Researcher: This site sets greasy methionine and isoleucine side chains beside positively charged lysines and an arginine, along a strand whose backbone offers hydrogen bonds. How does a binder satisfy all three kinds of chemistry? The target is a FeoA domain protein from Eubacteriales, and the binder is a 91-residue minibinder.

The target sequence is: MPISFVTEGKSVKIKNIQMNEKMGKKIKEMGFNIGADVEVVKNDGASLILGIQGSRVAISRGMAQKIIVE

The starting design is: MKLKLVKVERQIIPVLEEGEDGEELEIKLMGELRLYYVDENGEFAALDYIKVSMVKYDEKKEEAQYKKLDKELRKERKKVAKEHGLKLENQ

Modeller: We can compare each mutant with the current lead, meaning the best design so far. Every structure and every effect on binding here is a computed estimate, not a measurement.

Researcher: In the binder's first strand, L16 rests against target I27, M30, V57, I59 and M63 and pairs its backbone with target A58. Binder E18 forms a salt bridge with target K66. Should L16Y+E18D be avoided?

Modeller: Yes, predicted binding drops sharply, and the mutant has no reliable placement on the target. Tyrosine may be too bulky for that hydrophobic patch, or aspartate too short to reach the lysine, but the pair doesn't separate these possibilities.

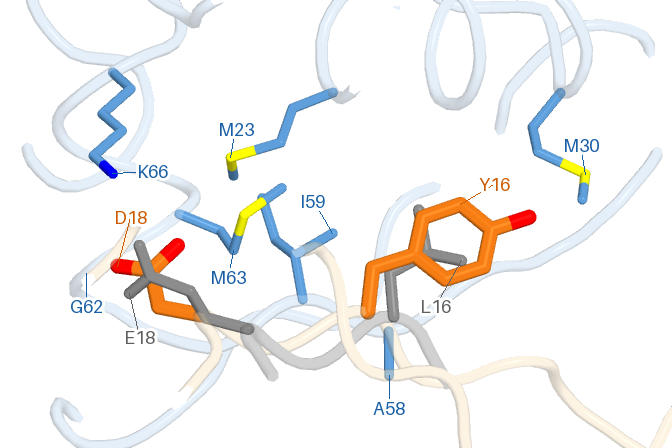
L16Y+E18D near target M30, I59, M63 and K66, with old side chains in gray, new ones in orange and target residues in blue. The close-ups each come from a single predicted structure, whose polar contacts are dashed; the text follows the consensus of the predictions, so the two can differ.

Researcher: Binder M54, in the third strand, makes no lasting contact with the target. Does the binder attach better after M54I?

Modeller: No, it is predicted to attach about as before. Isoleucine doesn't engage the target either, so the starting design remains the current lead.

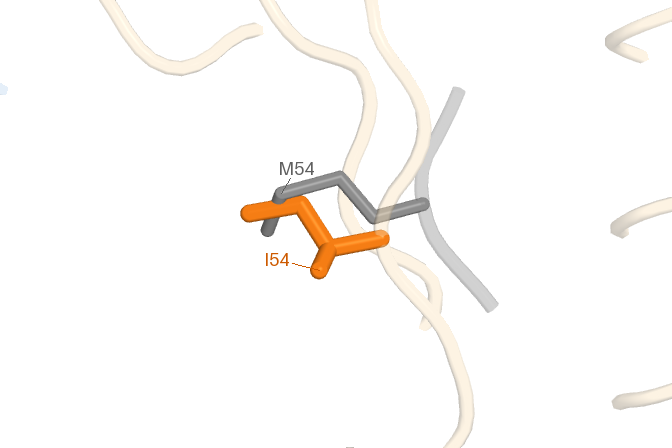
M54I, with no target residue near enough to show.

Researcher: Binder P14, in the first strand, touches target M30 and shares a backbone hydrogen bond with target A58. Binder L25, in the second, lies against target M23, K26, I27 and M63. Which way does P14I+L25Q shift affinity?

Modeller: Downward; predicted affinity drops, and no dependable binding geometry emerges. Glutamine puts a polar amide against a largely greasy helical surface, which could be costly, though replacing the proline may also matter.

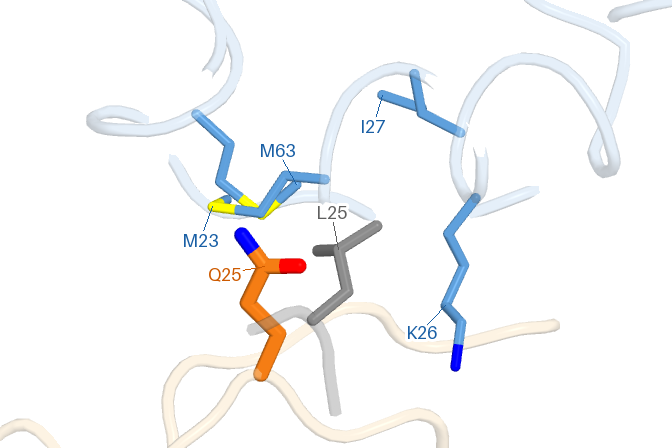
L25Q, with the mutant laid onto the earlier design's pose, beside target M23, K26, I27 and M63.

Researcher: Binder E23 sits in a loop and makes a hydrogen bond to target N20 involving backbone atoms, while binder P14 meets target M30 and A58. Should I prioritize P14W+E23S?

Modeller: No, computed binding falls steeply, and the docking is too uncertain to read contacts from. Trading a compact ring for a large indole might disturb the strand pairing, but I can't exclude a cost from the serine.

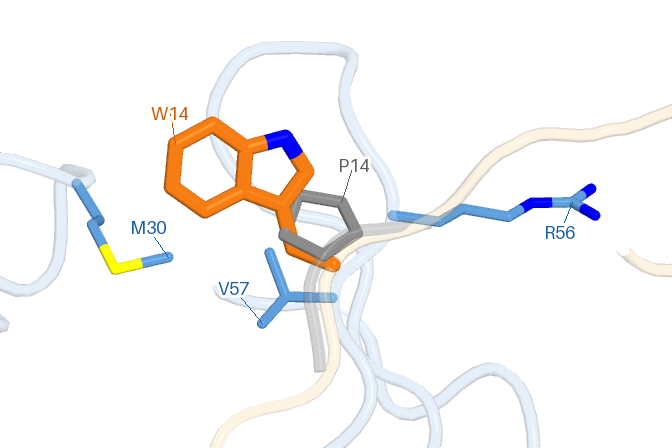
P14W beside target M30, R56 and V57.

Researcher: In the binder's first strand, V15 leans on target A58, and E17 just grazes target M63. Should V15I+E17I be avoided?

Modeller: Yes, binding is expected to drop. Isoleucine generally suits strands, yet this mutant finds no convincing position on the target, so there are no contacts to explain the loss.

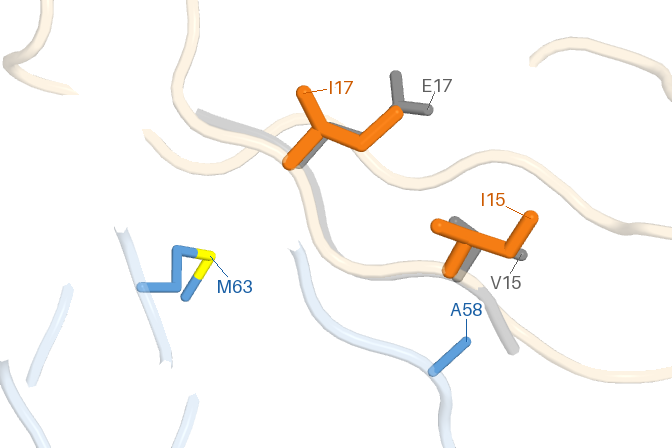
V15I+E17I beside target A58 and M63.

Researcher: Binder L16 sits among target I27, M30, V57, I59 and M63. Does the binder attach better with L16E alone?

Modeller: No, it is predicted to attach far less well, with no trustworthy bound arrangement. This single mutation shows that the position matters. The likely reason is that glutamate must shed water to enter a nonpolar patch that offers no compensating charge.

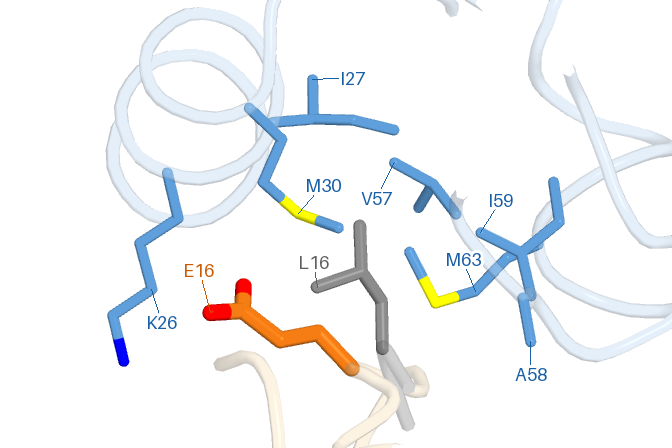
L16E among target I27, M30, V57, I59 and M63.

Researcher: Binder E23 has its hydrogen bond to target N20, and binder K61, also in a loop, has no persistent partner on the target. In which direction does E23D+K61N move affinity?

Modeller: Neither; predicted affinity is about the same. Binder D23 keeps the backbone-mediated bond, which presumably doesn't need the longer side chain, and binder N61 stays out of contact. The starting design is still the current lead.

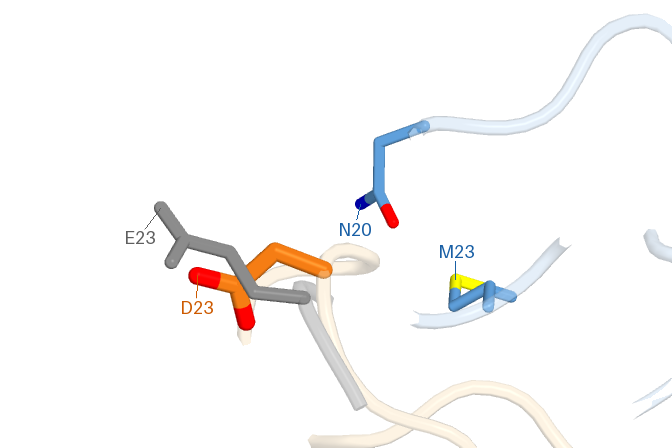
E23D beside target N20 and M23.

Researcher: Binder E32, in the second strand, only brushes target I49. Should I prioritize E32I when choosing what to make?

Modeller: Yes, predicted binding rises greatly, and this mutant becomes the current lead. The isoleucine also only brushes target I49, so its own contacts don't explain the gain. Elsewhere, binder I13 now meets target I49, and binder P14 meets target V57. Binder L16 gains a backbone hydrogen bond with target S60 while losing touch with target M63. My inference is that replacing a charge with a nonpolar group near target I49 lets the sheet settle better.

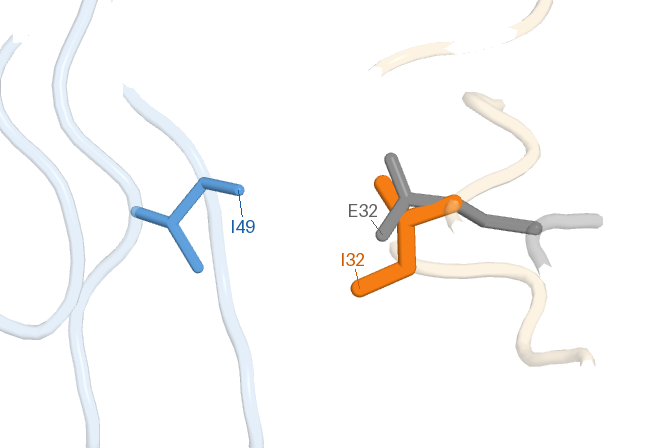
E32I beside target I49.

Researcher: Binder Y37, further along that strand, has no stable contact with the target. Should Y37F be avoided?

Modeller: Not necessarily; it is neutral in the predictions. Phenylalanine makes no lasting contact either, so the hydroxyl seems unimportant to the interface. The mutation isn't carried forward.

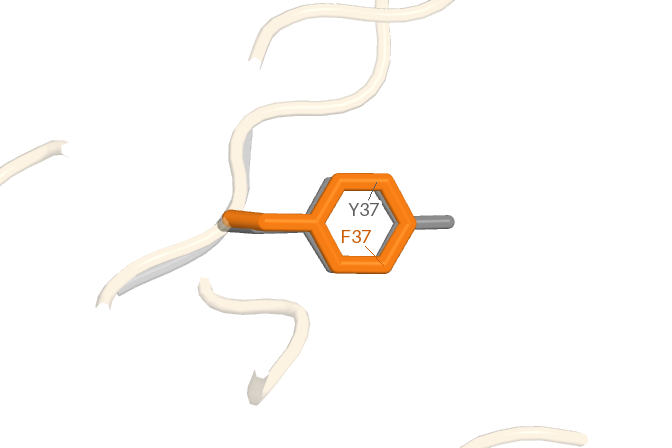
Y37F, with no target residue close enough to draw.

Researcher: In the current lead, binder P14 touches target M30 and V57 and pairs with target A58. Binder Y49, in the third strand, lies against target V41 and I49 and hydrogen-bonds to target R56. Does P14W+Y49E attach better?

Modeller: No, it is modelled as attaching less well. Binder W14 keeps the proline's contacts and adds a backbone bond with target R56. Binder E49 trades the tyrosine's partners for packing and a salt bridge with target K42. Other contacts shift too: binder L16 regains target M63 but loses target F32 and the bond to target S60. The salt bridge may be poor compensation for the aromatic ring, although tryptophan at binder position 14 now features in two losing mutants.

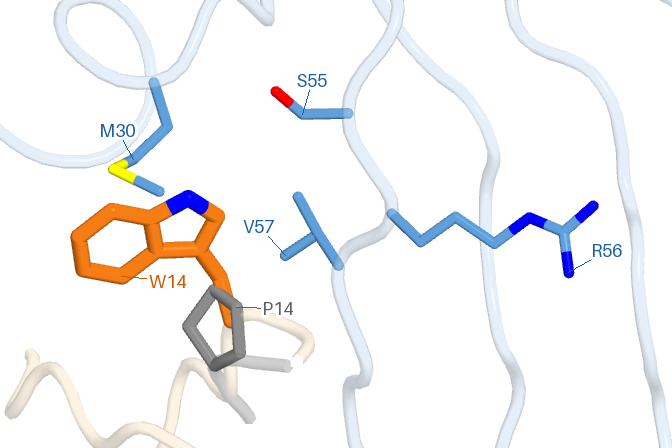
P14W beside target M30, S55, R56 and V57.

Researcher: Binder Q11, in the first strand, rests on target R56. Binder R34, in the second, holds its positive charge close to that same arginine. Which way does Q11E+R34W shift affinity?

Modeller: Upward; predicted affinity rises, and both mutations join E32I in the current lead. Binder E11 keeps the packing and adds a salt bridge with target R56, while binder W34 spreads across target V41, K42, I49 and R56. Target K42 also gains a backbone-mediated hydrogen bond with binder L47 and loses its salt bridge with binder D48. Relieved repulsion, aromatic packing and the new charge pair could each contribute.

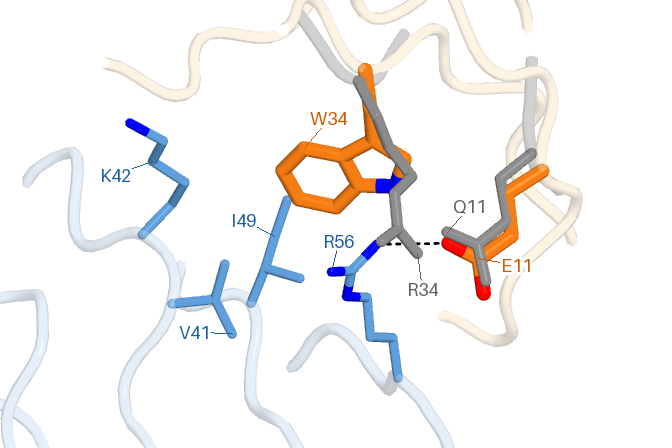
Q11E+R34W beside target V41, K42, I49 and R56.

Researcher: In the binder's second strand, I32 makes glancing contact with target I49, as Y36 does with target R56. Does I32L+Y36M deserve priority?

Modeller: Not particularly; computed binding is about unchanged, and the current lead stands. Binder L32 still skims target I49, and binder M36 has no steady partner. That fits the idea that position 32 benefits from a nonpolar side chain without needing isoleucine specifically.

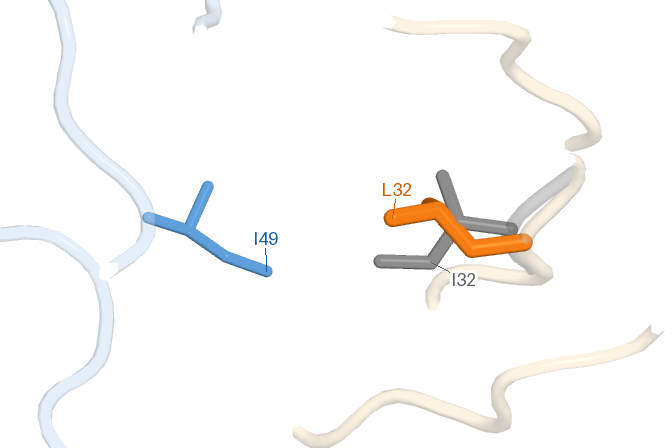
I32L beside target I49.

Researcher: Binder E11 lies against target R56 and pairs with its charge, while binder M54 has no regular target contact. Should E11Q+M54I be avoided?

Modeller: Not necessarily; the predicted effect is neutral, and neither mutation is kept. Binder Q11 retains the packing without the salt bridge, and binder I54 remains uninvolved. Since M54I is also neutral alone, the bridge looks dispensable, which points to R34W as the main source of the gain from Q11E+R34W.

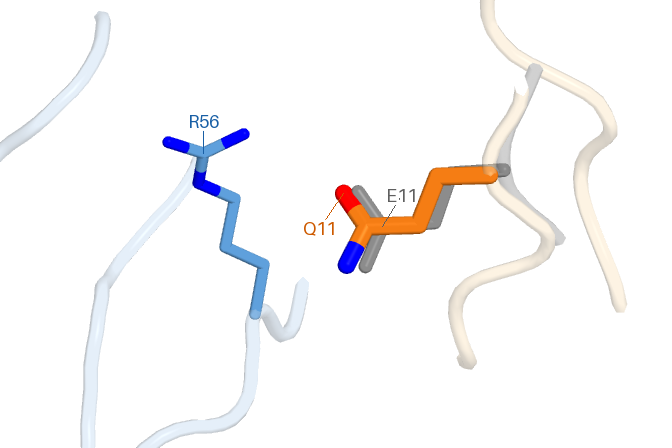
E11Q beside target R56.

Researcher: Binder E18 still has its salt bridge with target K66. Does the binder attach better after E18F?

Modeller: No, it is expected to attach about as before, so the glutamate stays. Phenylalanine exchanges the bridge for packing against target M23 and M63. Binder L25 also picks up target M23, but binder L16 loses its bond to target S60, and binder E24 its packing against target K22. The gains and losses plausibly cancel.

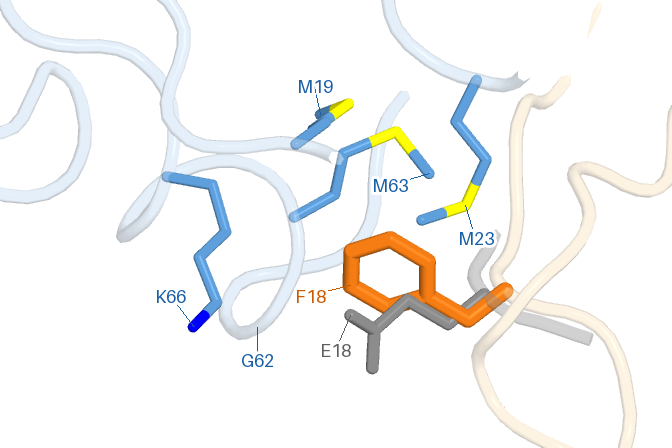
E18F near target M23, M63 and K66.

Researcher: Binder E23 now hydrogen-bonds to target N20 through both backbone and side-chain atoms. In which direction does E23D alone move affinity?

Modeller: Neither; modelled affinity holds about level, and the current lead is unchanged. Aspartate keeps only the backbone-mediated bond, suggesting that the other adds little.

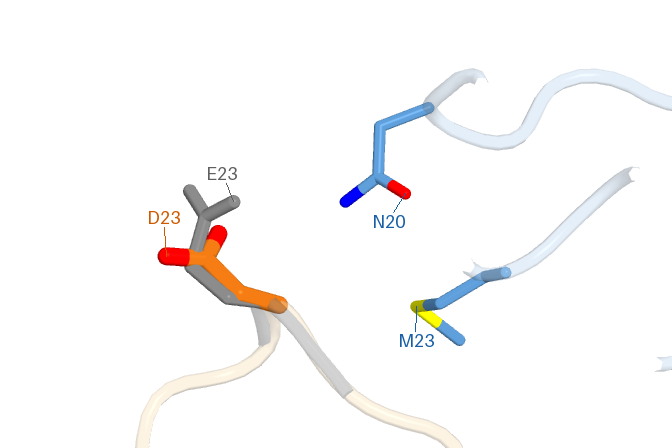
E23D near target N20 and M23.

Researcher: Binder L47, in the third strand, has a backbone-mediated hydrogen bond to target K42, and binder E23 has those bonds to target N20. Should I prioritize E23D+L47E?

Modeller: There's no particular reason to; predicted binding is much the same. Both positions keep their backbone-mediated bonds. Binder E47 forms a salt bridge with target R56, but binder E11 loses its own, so the arginine appears simply to change partners.

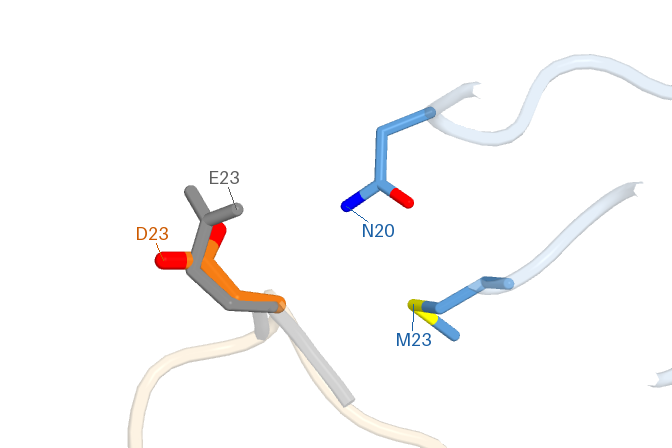
E23D next to target N20 and M23.

Researcher: Which design is best overall?

Modeller: The one carrying Q11E+E32I+R34W. It is predicted to bind far better than the start, and its modelled interface is well defined.

Its sequence is: MKLKLVKVEREIIPVLEEGEDGEELEIKLMGILWLYYVDENGEFAALDYIKVSMVKYDEKKEEAQYKKLDKELRKERKKVAKEHGLKLENQ

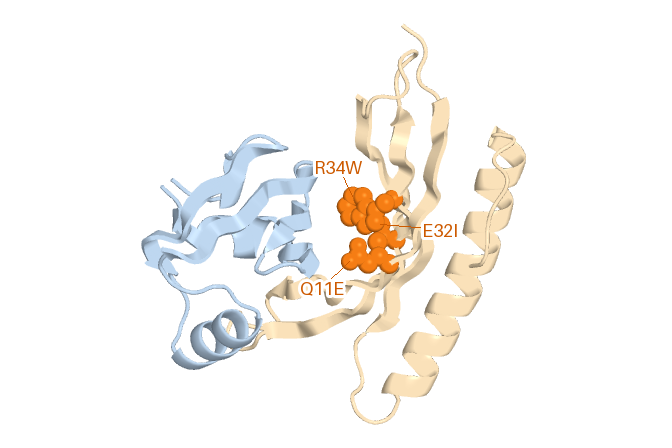
The whole final complex, with the target pale blue, the binder pale orange and the side chains changed by Q11E+E32I+R34W as orange spheres.

Researcher: What does this target want from a binder?

Modeller: The predictions favor a strand that pairs through binder P14 and L16 with the backbone of target A58 and S60, with the leucine seated among target I27, M30, V57, I59 and M63. They also favor isoleucine or leucine at binder position 32, and tryptophan at binder position 34 to cover target V41, K42, I49 and R56. Binder P14, V15, L25 and Y49 are sensible to keep, although their replacements lose only in paired mutations, which leaves the cause uncertain.

There is more latitude at the edges, where predicted binding tolerates glutamine or glutamate at binder position 11, glutamate or phenylalanine at 18, either acid at 23, and leucine or glutamate at 47. The predictions argue against glutamate at binder positions 16 and 32, and more tentatively against tyrosine at 16, tryptophan at 14 and a positive charge facing target R56.